Mutating a minibinder against a putative pre-16S rRNA nuclease

The binder covers a patch of the target where a loop rich in leucine and isoleucine runs beside the amino terminus and short stretches of strand, with lysines around the rim. The target is a putative pre-16S rRNA nuclease from the Parcubacteria group, possibly a single domain of it, and the binder is a 64-residue protein with three helices.

Target: MANILAVDYGEKRVGLAIADENLKIPLILKPIIGKTEKQVLEDIAKICQEKDVKKIVVGLPLSFDFKENPKCQKIRKFAEKIKELVKVEIVFENEVFSTEAAKNIQRSFNKNNSKNKLSRKDLKNHFDSQAAAIILDSYLTRIK

Starting binder: SEEIRRRKARWQAYFKKYRDLWVEAGNDPDEFDDWFKAALKANGSSWKRYREIMAAVAELEAQQ

Every structure here, and every gain or loss, is computed rather than measured. Each round mutates the parent sequence, meaning the best binder so far, and is compared with it.

Round 1 combines Y18->S, E24->V and R49->E. Binder Y18 hydrogen-bonds to the backbone of target D20 and I25 and lies against L23 and L27. E24 forms a salt bridge with target K51, and R49 grazes target N22 and L23. The set is predicted to be strongly deleterious, and no reliable complex emerges. Serine is probably too short to replace the tyrosine, though the other mutations may share the blame.

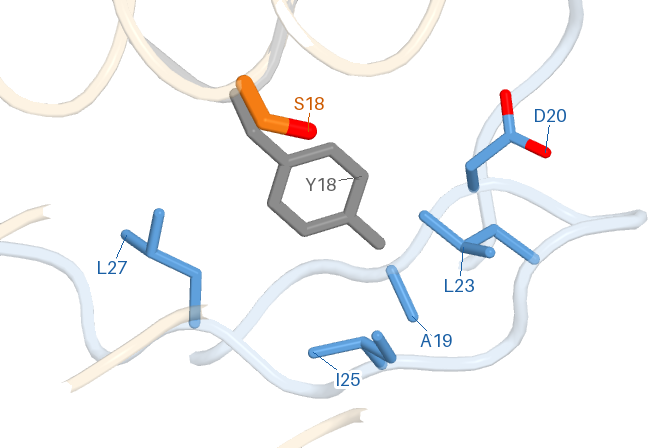
Y18->S overlaid on the parent pose near target D20, L23, I25 and L27, with the old side chain gray, the new one orange and the target blue. Here and below, any dashes link polar atoms that lie close in one sampled model; the description keeps to bonds found in a majority of the models.

Round 2 makes Y18->N and R49->M, along with W22->R at a tryptophan that rests on target L27. These are predicted to impair binding severely, leaving the binder's placement uncertain. Trading two aromatic rings for polar groups plausibly strips the hydrophobic loop of its cover.

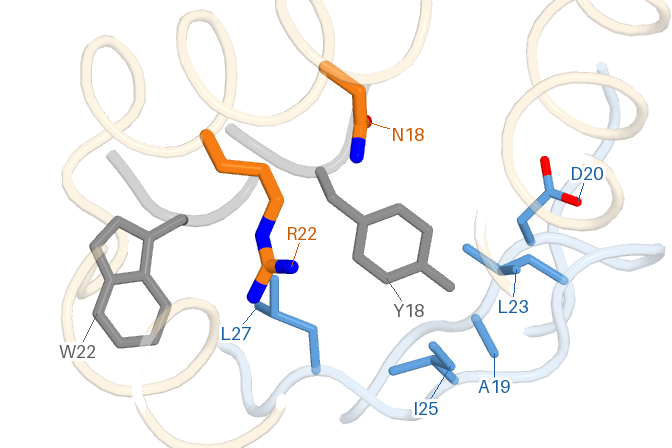
Y18->N and W22->R overlaid on the parent pose near target D20, I25 and L27.

Round 3 tests K17->Y alone. The lysine hydrogen-bonds to target N3 and the backbone of M1, and pairs with D20. The mutation is predicted to be very harmful, with no dependable binding mode. A rigid, uncharged ring likely cannot serve this cluster of polar partners.

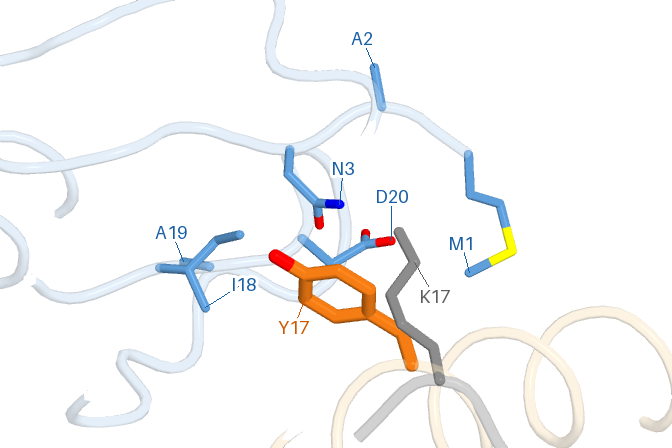
K17->Y overlaid on the parent pose near target M1, N3 and D20.

Round 4 introduces G26->K, A39->V and S46->D. Binder G26, in a loop, brushes target K30 and D122, A39 sits against target I25, and S46 just reaches target L23. A large loss of binding is predicted, and the model finds no convincing arrangement. Valine may crowd I25, but its effect is not isolated.

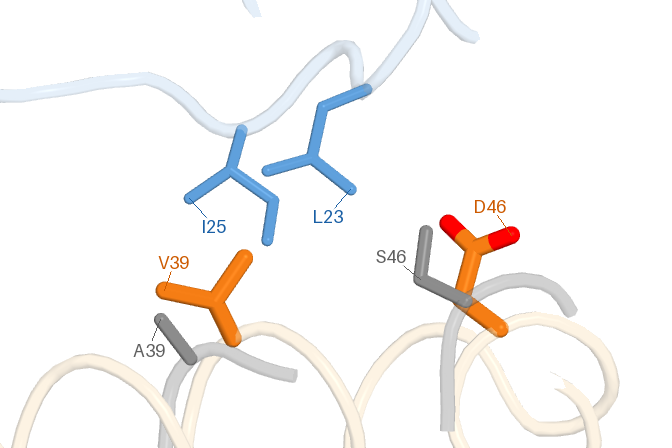
A39->V and S46->D overlaid on the parent pose near target L23 and I25.

Round 5 pairs L21->F with A39->I. The leucine nestles among target I18, L27 and K51, while the alanine meets I25. This pair is predicted to be highly deleterious, and the complex is poorly defined. Both replacements stay hydrophobic, so excess bulk is the likely problem.

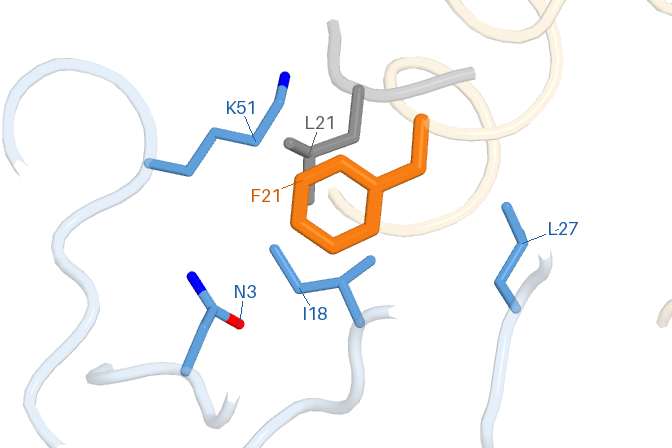
L21->F beside target N3, I18, L27 and K51.

In round 6, G26->L alters the loop glycine near target K30, and F36->L replaces a ring that touches target L23. Together they are predicted to impair binding greatly, with no trustworthy docking. The binder's loop may need glycine's flexibility, or target L23 may need the larger partner.

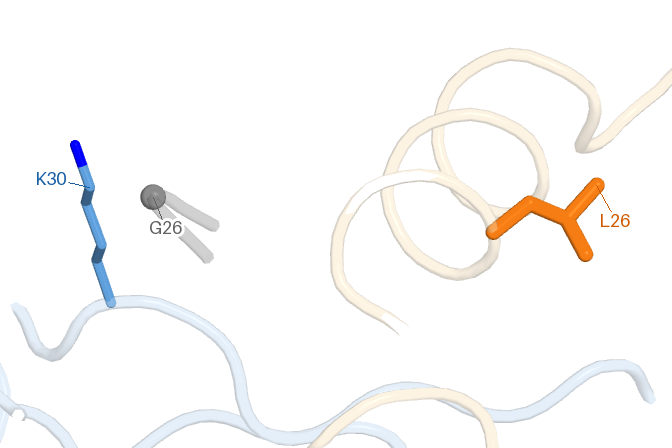
G26->L overlaid on the parent pose near target K30.

Round 7 applies K17->H to the lysine that pairs with target D20, and L40->W to a leucine against target I25. The result is predicted to be very harmful, and the binder finds no settled position. Histidine is shorter than lysine and mostly uncharged, and tryptophan may be too large.

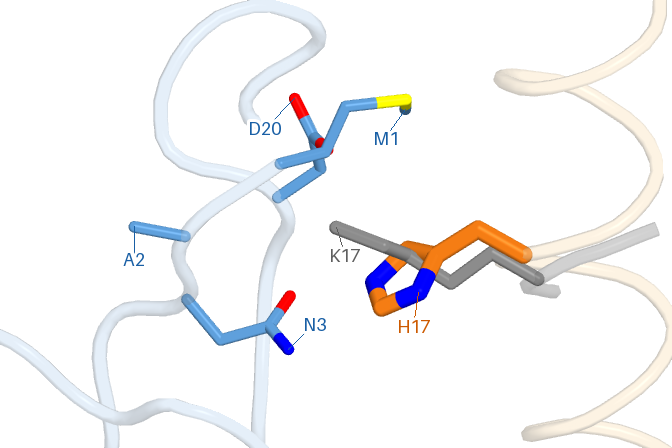
K17->H overlaid on the parent pose near target M1, N3 and D20.

Round 8 brings F15->Y, A38->D and S46->N. Neither F15 nor A38 keeps steady contact with the target, and S46 skims target L23. The combination is predicted to be beneficial and becomes the parent sequence. D38 forms a salt bridge with target K111, N46 hydrogen-bonds to the backbone of target L23, and binder W35 now touches target I25, while Y15 makes no lasting contact. The new polar links probably help secure the edges of the patch, although no single mutation can be credited.

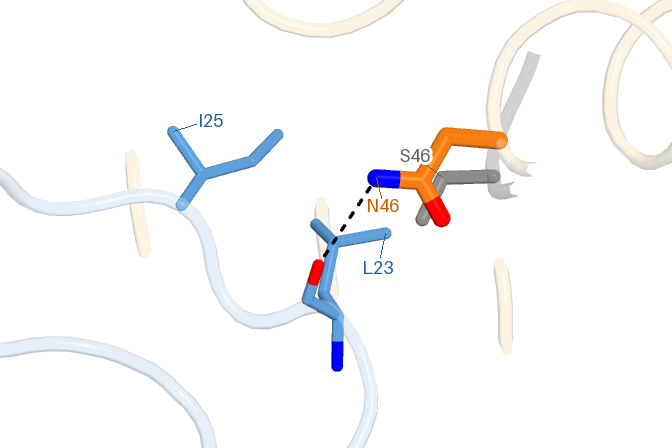
S46->N beside target L23 and I25.

Round 9 makes E24->I, A25->E and E31->F. In the parent sequence, E24 and E31 form salt bridges with target K51 and K115, and A25 lightly meets target L27, I28 and K30. The trio is predicted to be strongly deleterious. E25 reaches target L29 and bonds to the backbone of K30, and F31 leans on K115, but both salt bridges vanish and binder L21 loses target I18. The losses apparently outweigh the gains.

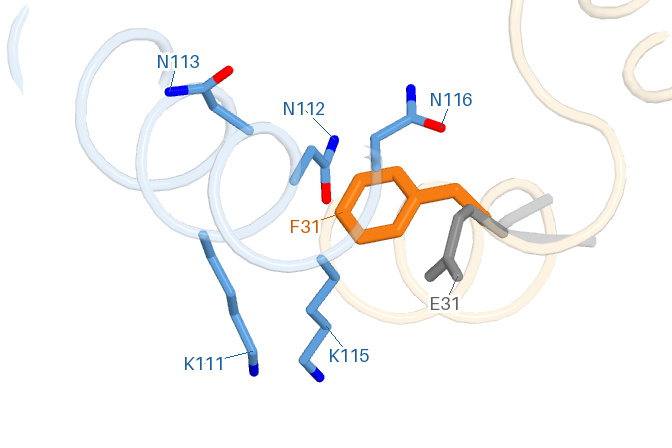
E31->F beside target K111, K115 and N116.

Round 10 combines Y14->K, A25->M and E31->R. The tyrosine covers target M1, D20 and L23, the alanine skirts the target loop, and the glutamate pairs with target K115. The mutations are predicted to impair binding badly, and no credible complex forms. Losing the ring and placing arginine near a lysine could both contribute.

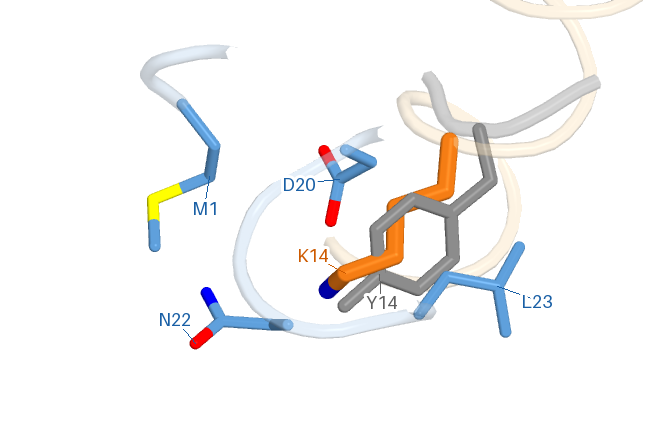
Y14->K beside target M1, D20 and L23.

Round 11 tests K8->Y, at a first-helix position with no steady target contact. It is predicted to improve binding and is carried forward. The tyrosine also stays clear of the target, so the contacts do not explain the gain.

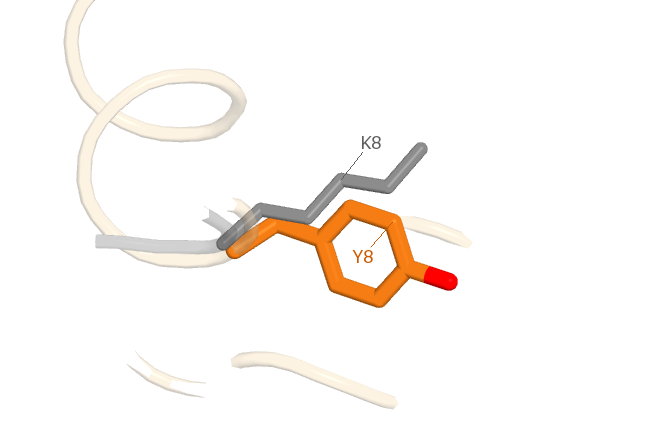
K8->Y, with no target residue close enough to draw.

Round 12 joins K17->N with A25->Q. The lysine engages target M1, N3 and D20, and the alanine grazes target L27 through K30. This is predicted to be very harmful. The binder shifts, and although Q25 touches target L29 and bonds to the backbone of K30, N17 retains only faint contact with N3. The new contacts seem a poor exchange for the lysine's network.

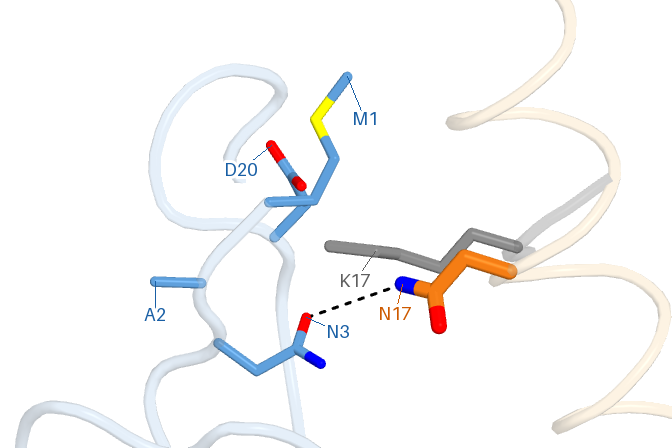
K17->N beside target M1, N3 and D20.

Round 13 introduces L21->R, E24->R and F36->V. Both L21 and E24 contact target K51, L21 also meets I18 and L27, and F36 rests against target L23. The set is predicted to be severely deleterious, with no reliable placement. The arginines likely repel K51, while valine offers L23 less surface.

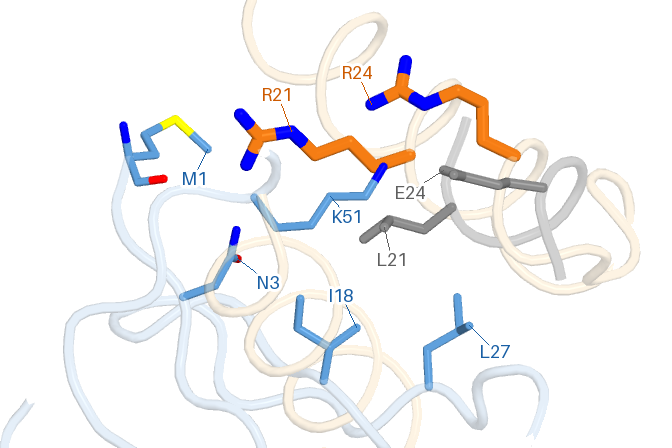
L21->R and E24->R overlaid on the parent pose near target I18, L27 and K51.

Round 14 makes Y18->L, L21->R and L40->Y, at residues that together cover target I18, L23, I25 and L27. They are predicted to impair binding heavily, and the binding mode becomes uncertain. Leucine cannot supply the tyrosine's side-chain hydrogen bonds, and the other replacements may suit the nonpolar surface poorly.

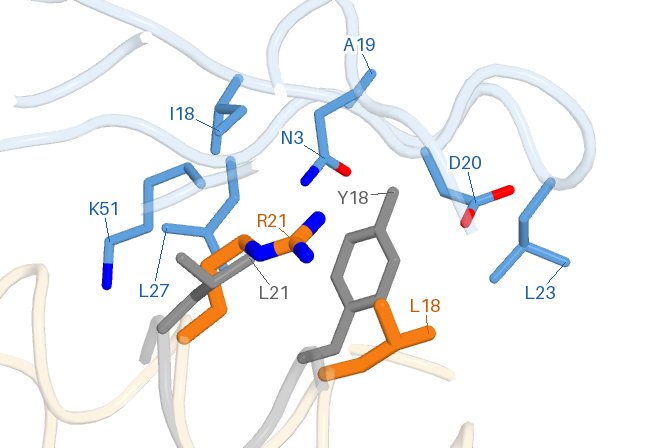
Y18->L and L21->R overlaid on the parent pose near target I18, D20, L23 and L27.

Round 15 tests Y14->F, removing only the hydroxyl from the ring against target M1, D20 and L23. The mutation is predicted to be very harmful, leaving no well-defined complex. The hydroxyl evidently matters to the prediction, but the parent's contacts show no hydrogen bond to the target that would explain why.

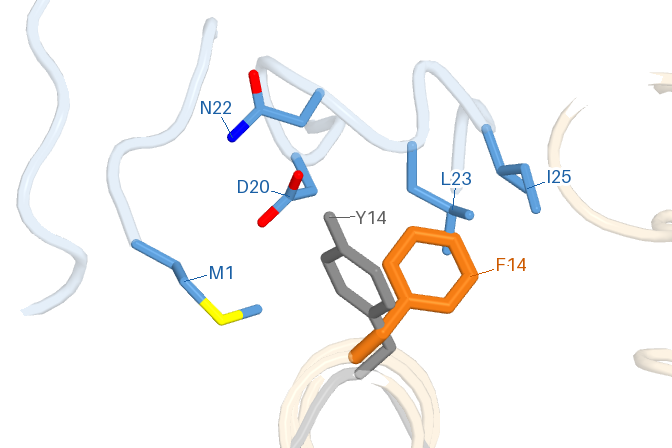
Y14->F overlaid on the parent pose near target M1, D20 and L23.

Round 16 pairs E31->D with I53->T. E31 by now lies against target N116, and I53, in the third helix, has no steady target partner. The pair is predicted to be helpful and enters the parent sequence. Neither new residue holds a contact with the target, so the interface offers no clear explanation.

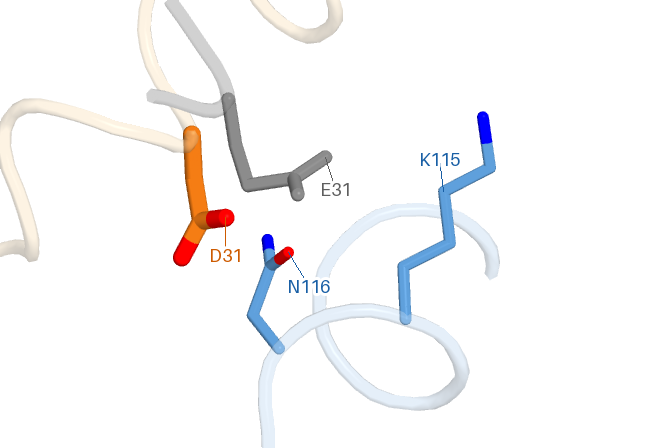
E31->D near target K115 and N116.

Round 17 tests A39->L, at the alanine facing target I25. It is predicted to be strongly deleterious, and the model cannot place the binder with confidence. This single mutation suggests that there is little spare room here, in keeping with the earlier valine and isoleucine variants.

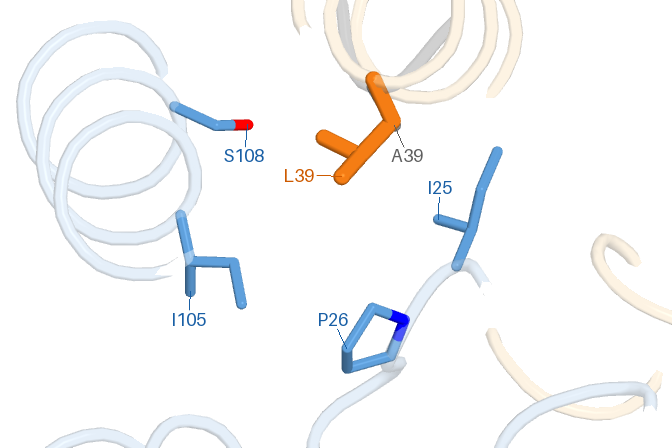
A39->L beside target I25, P26, I105 and S108.

Round 18 combines K17->R, at the partner of target M1, N3 and D20, with A39->P, opposite target I25. Binding is predicted to be greatly impaired, with no dependable arrangement. Arginine keeps the charge but changes the geometry, and proline probably distorts the second helix; either could suffice.

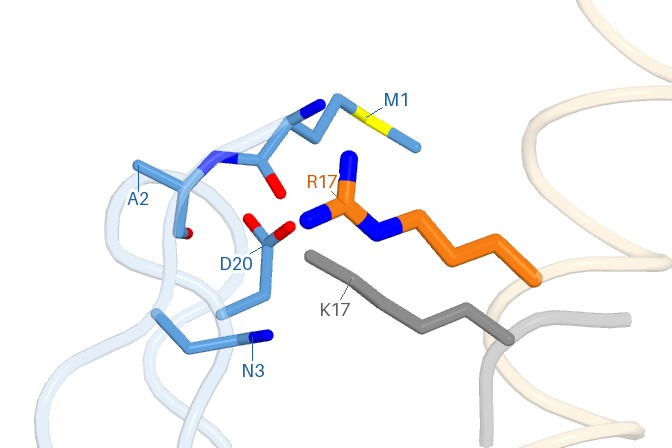
K17->R overlaid on the parent pose near target M1, N3 and D20.

Round 19 makes F36->W and N46->F. The phenylalanine touches target L23, and the asparagine bonds to that residue's backbone. The pair is predicted to be harmful, though less so than the other setbacks. Both new rings contact L23, but the hydrogen bond is gone and binder L40 loses target I25, perhaps because the added bulk displaces it.

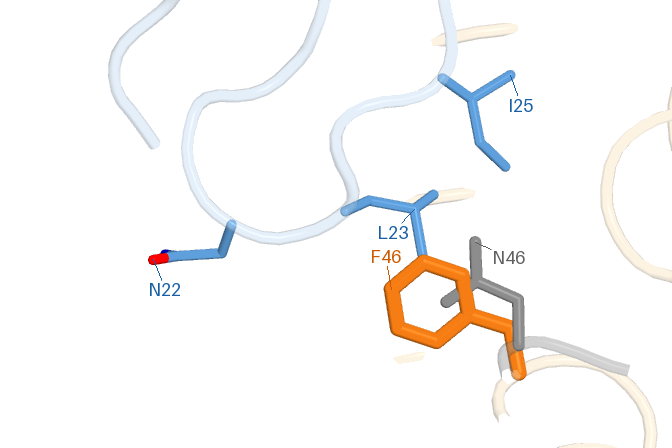
N46->F beside target N22, L23 and I25.

The best design overall is the one from round 16. It carries K8->Y, F15->Y, E31->D, A38->D, S46->N and I53->T, has a confidently modelled interface, and is predicted to bind much better than the starting binder.

Final binder: SEEIRRRYARWQAYYKKYRDLWVEAGNDPDDFDDWFKDALKANGSNWKRYRETMAAVAELEAQQ

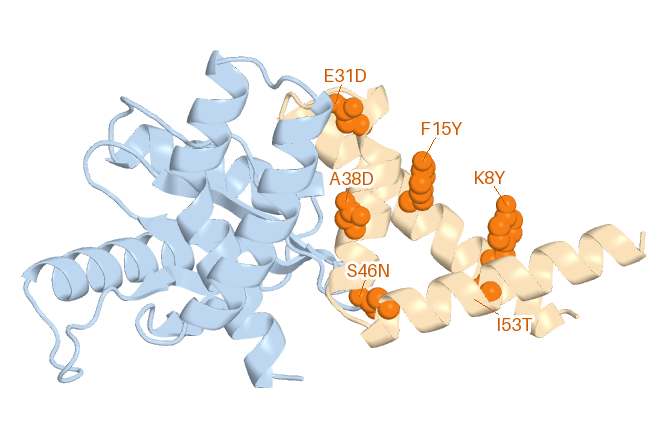
The final complex, with the target pale blue, the binder pale orange and side chains that differ from the start as orange spheres.

The predictions favor a closely fitted hydrophobic cover over target L23, I25 and L27. Binder W11, Y14, Y18, W22, W35 and F36 supply aromatic rings, L21 and L40 supply medium-sized aliphatic chains, and position 39 appears to need a residue as small as alanine. Tyrosine is favored over phenylalanine at 14, and Y18 adds hydrogen bonds to the target backbone. Several of these positions change only in combination, and W11 and W35 never do, so their individual importance is less certain.

Around that cover, the predictions favor lysine at 17 for target M1, N3 and D20, acidic residues at 24 and 38 for target K51 and K111, and asparagine at 46 for the backbone of target L23. They disfavor replacing K17, shrinking the aromatic residues, adding bulk against target I25, and pointing positive charges at the target's lysines.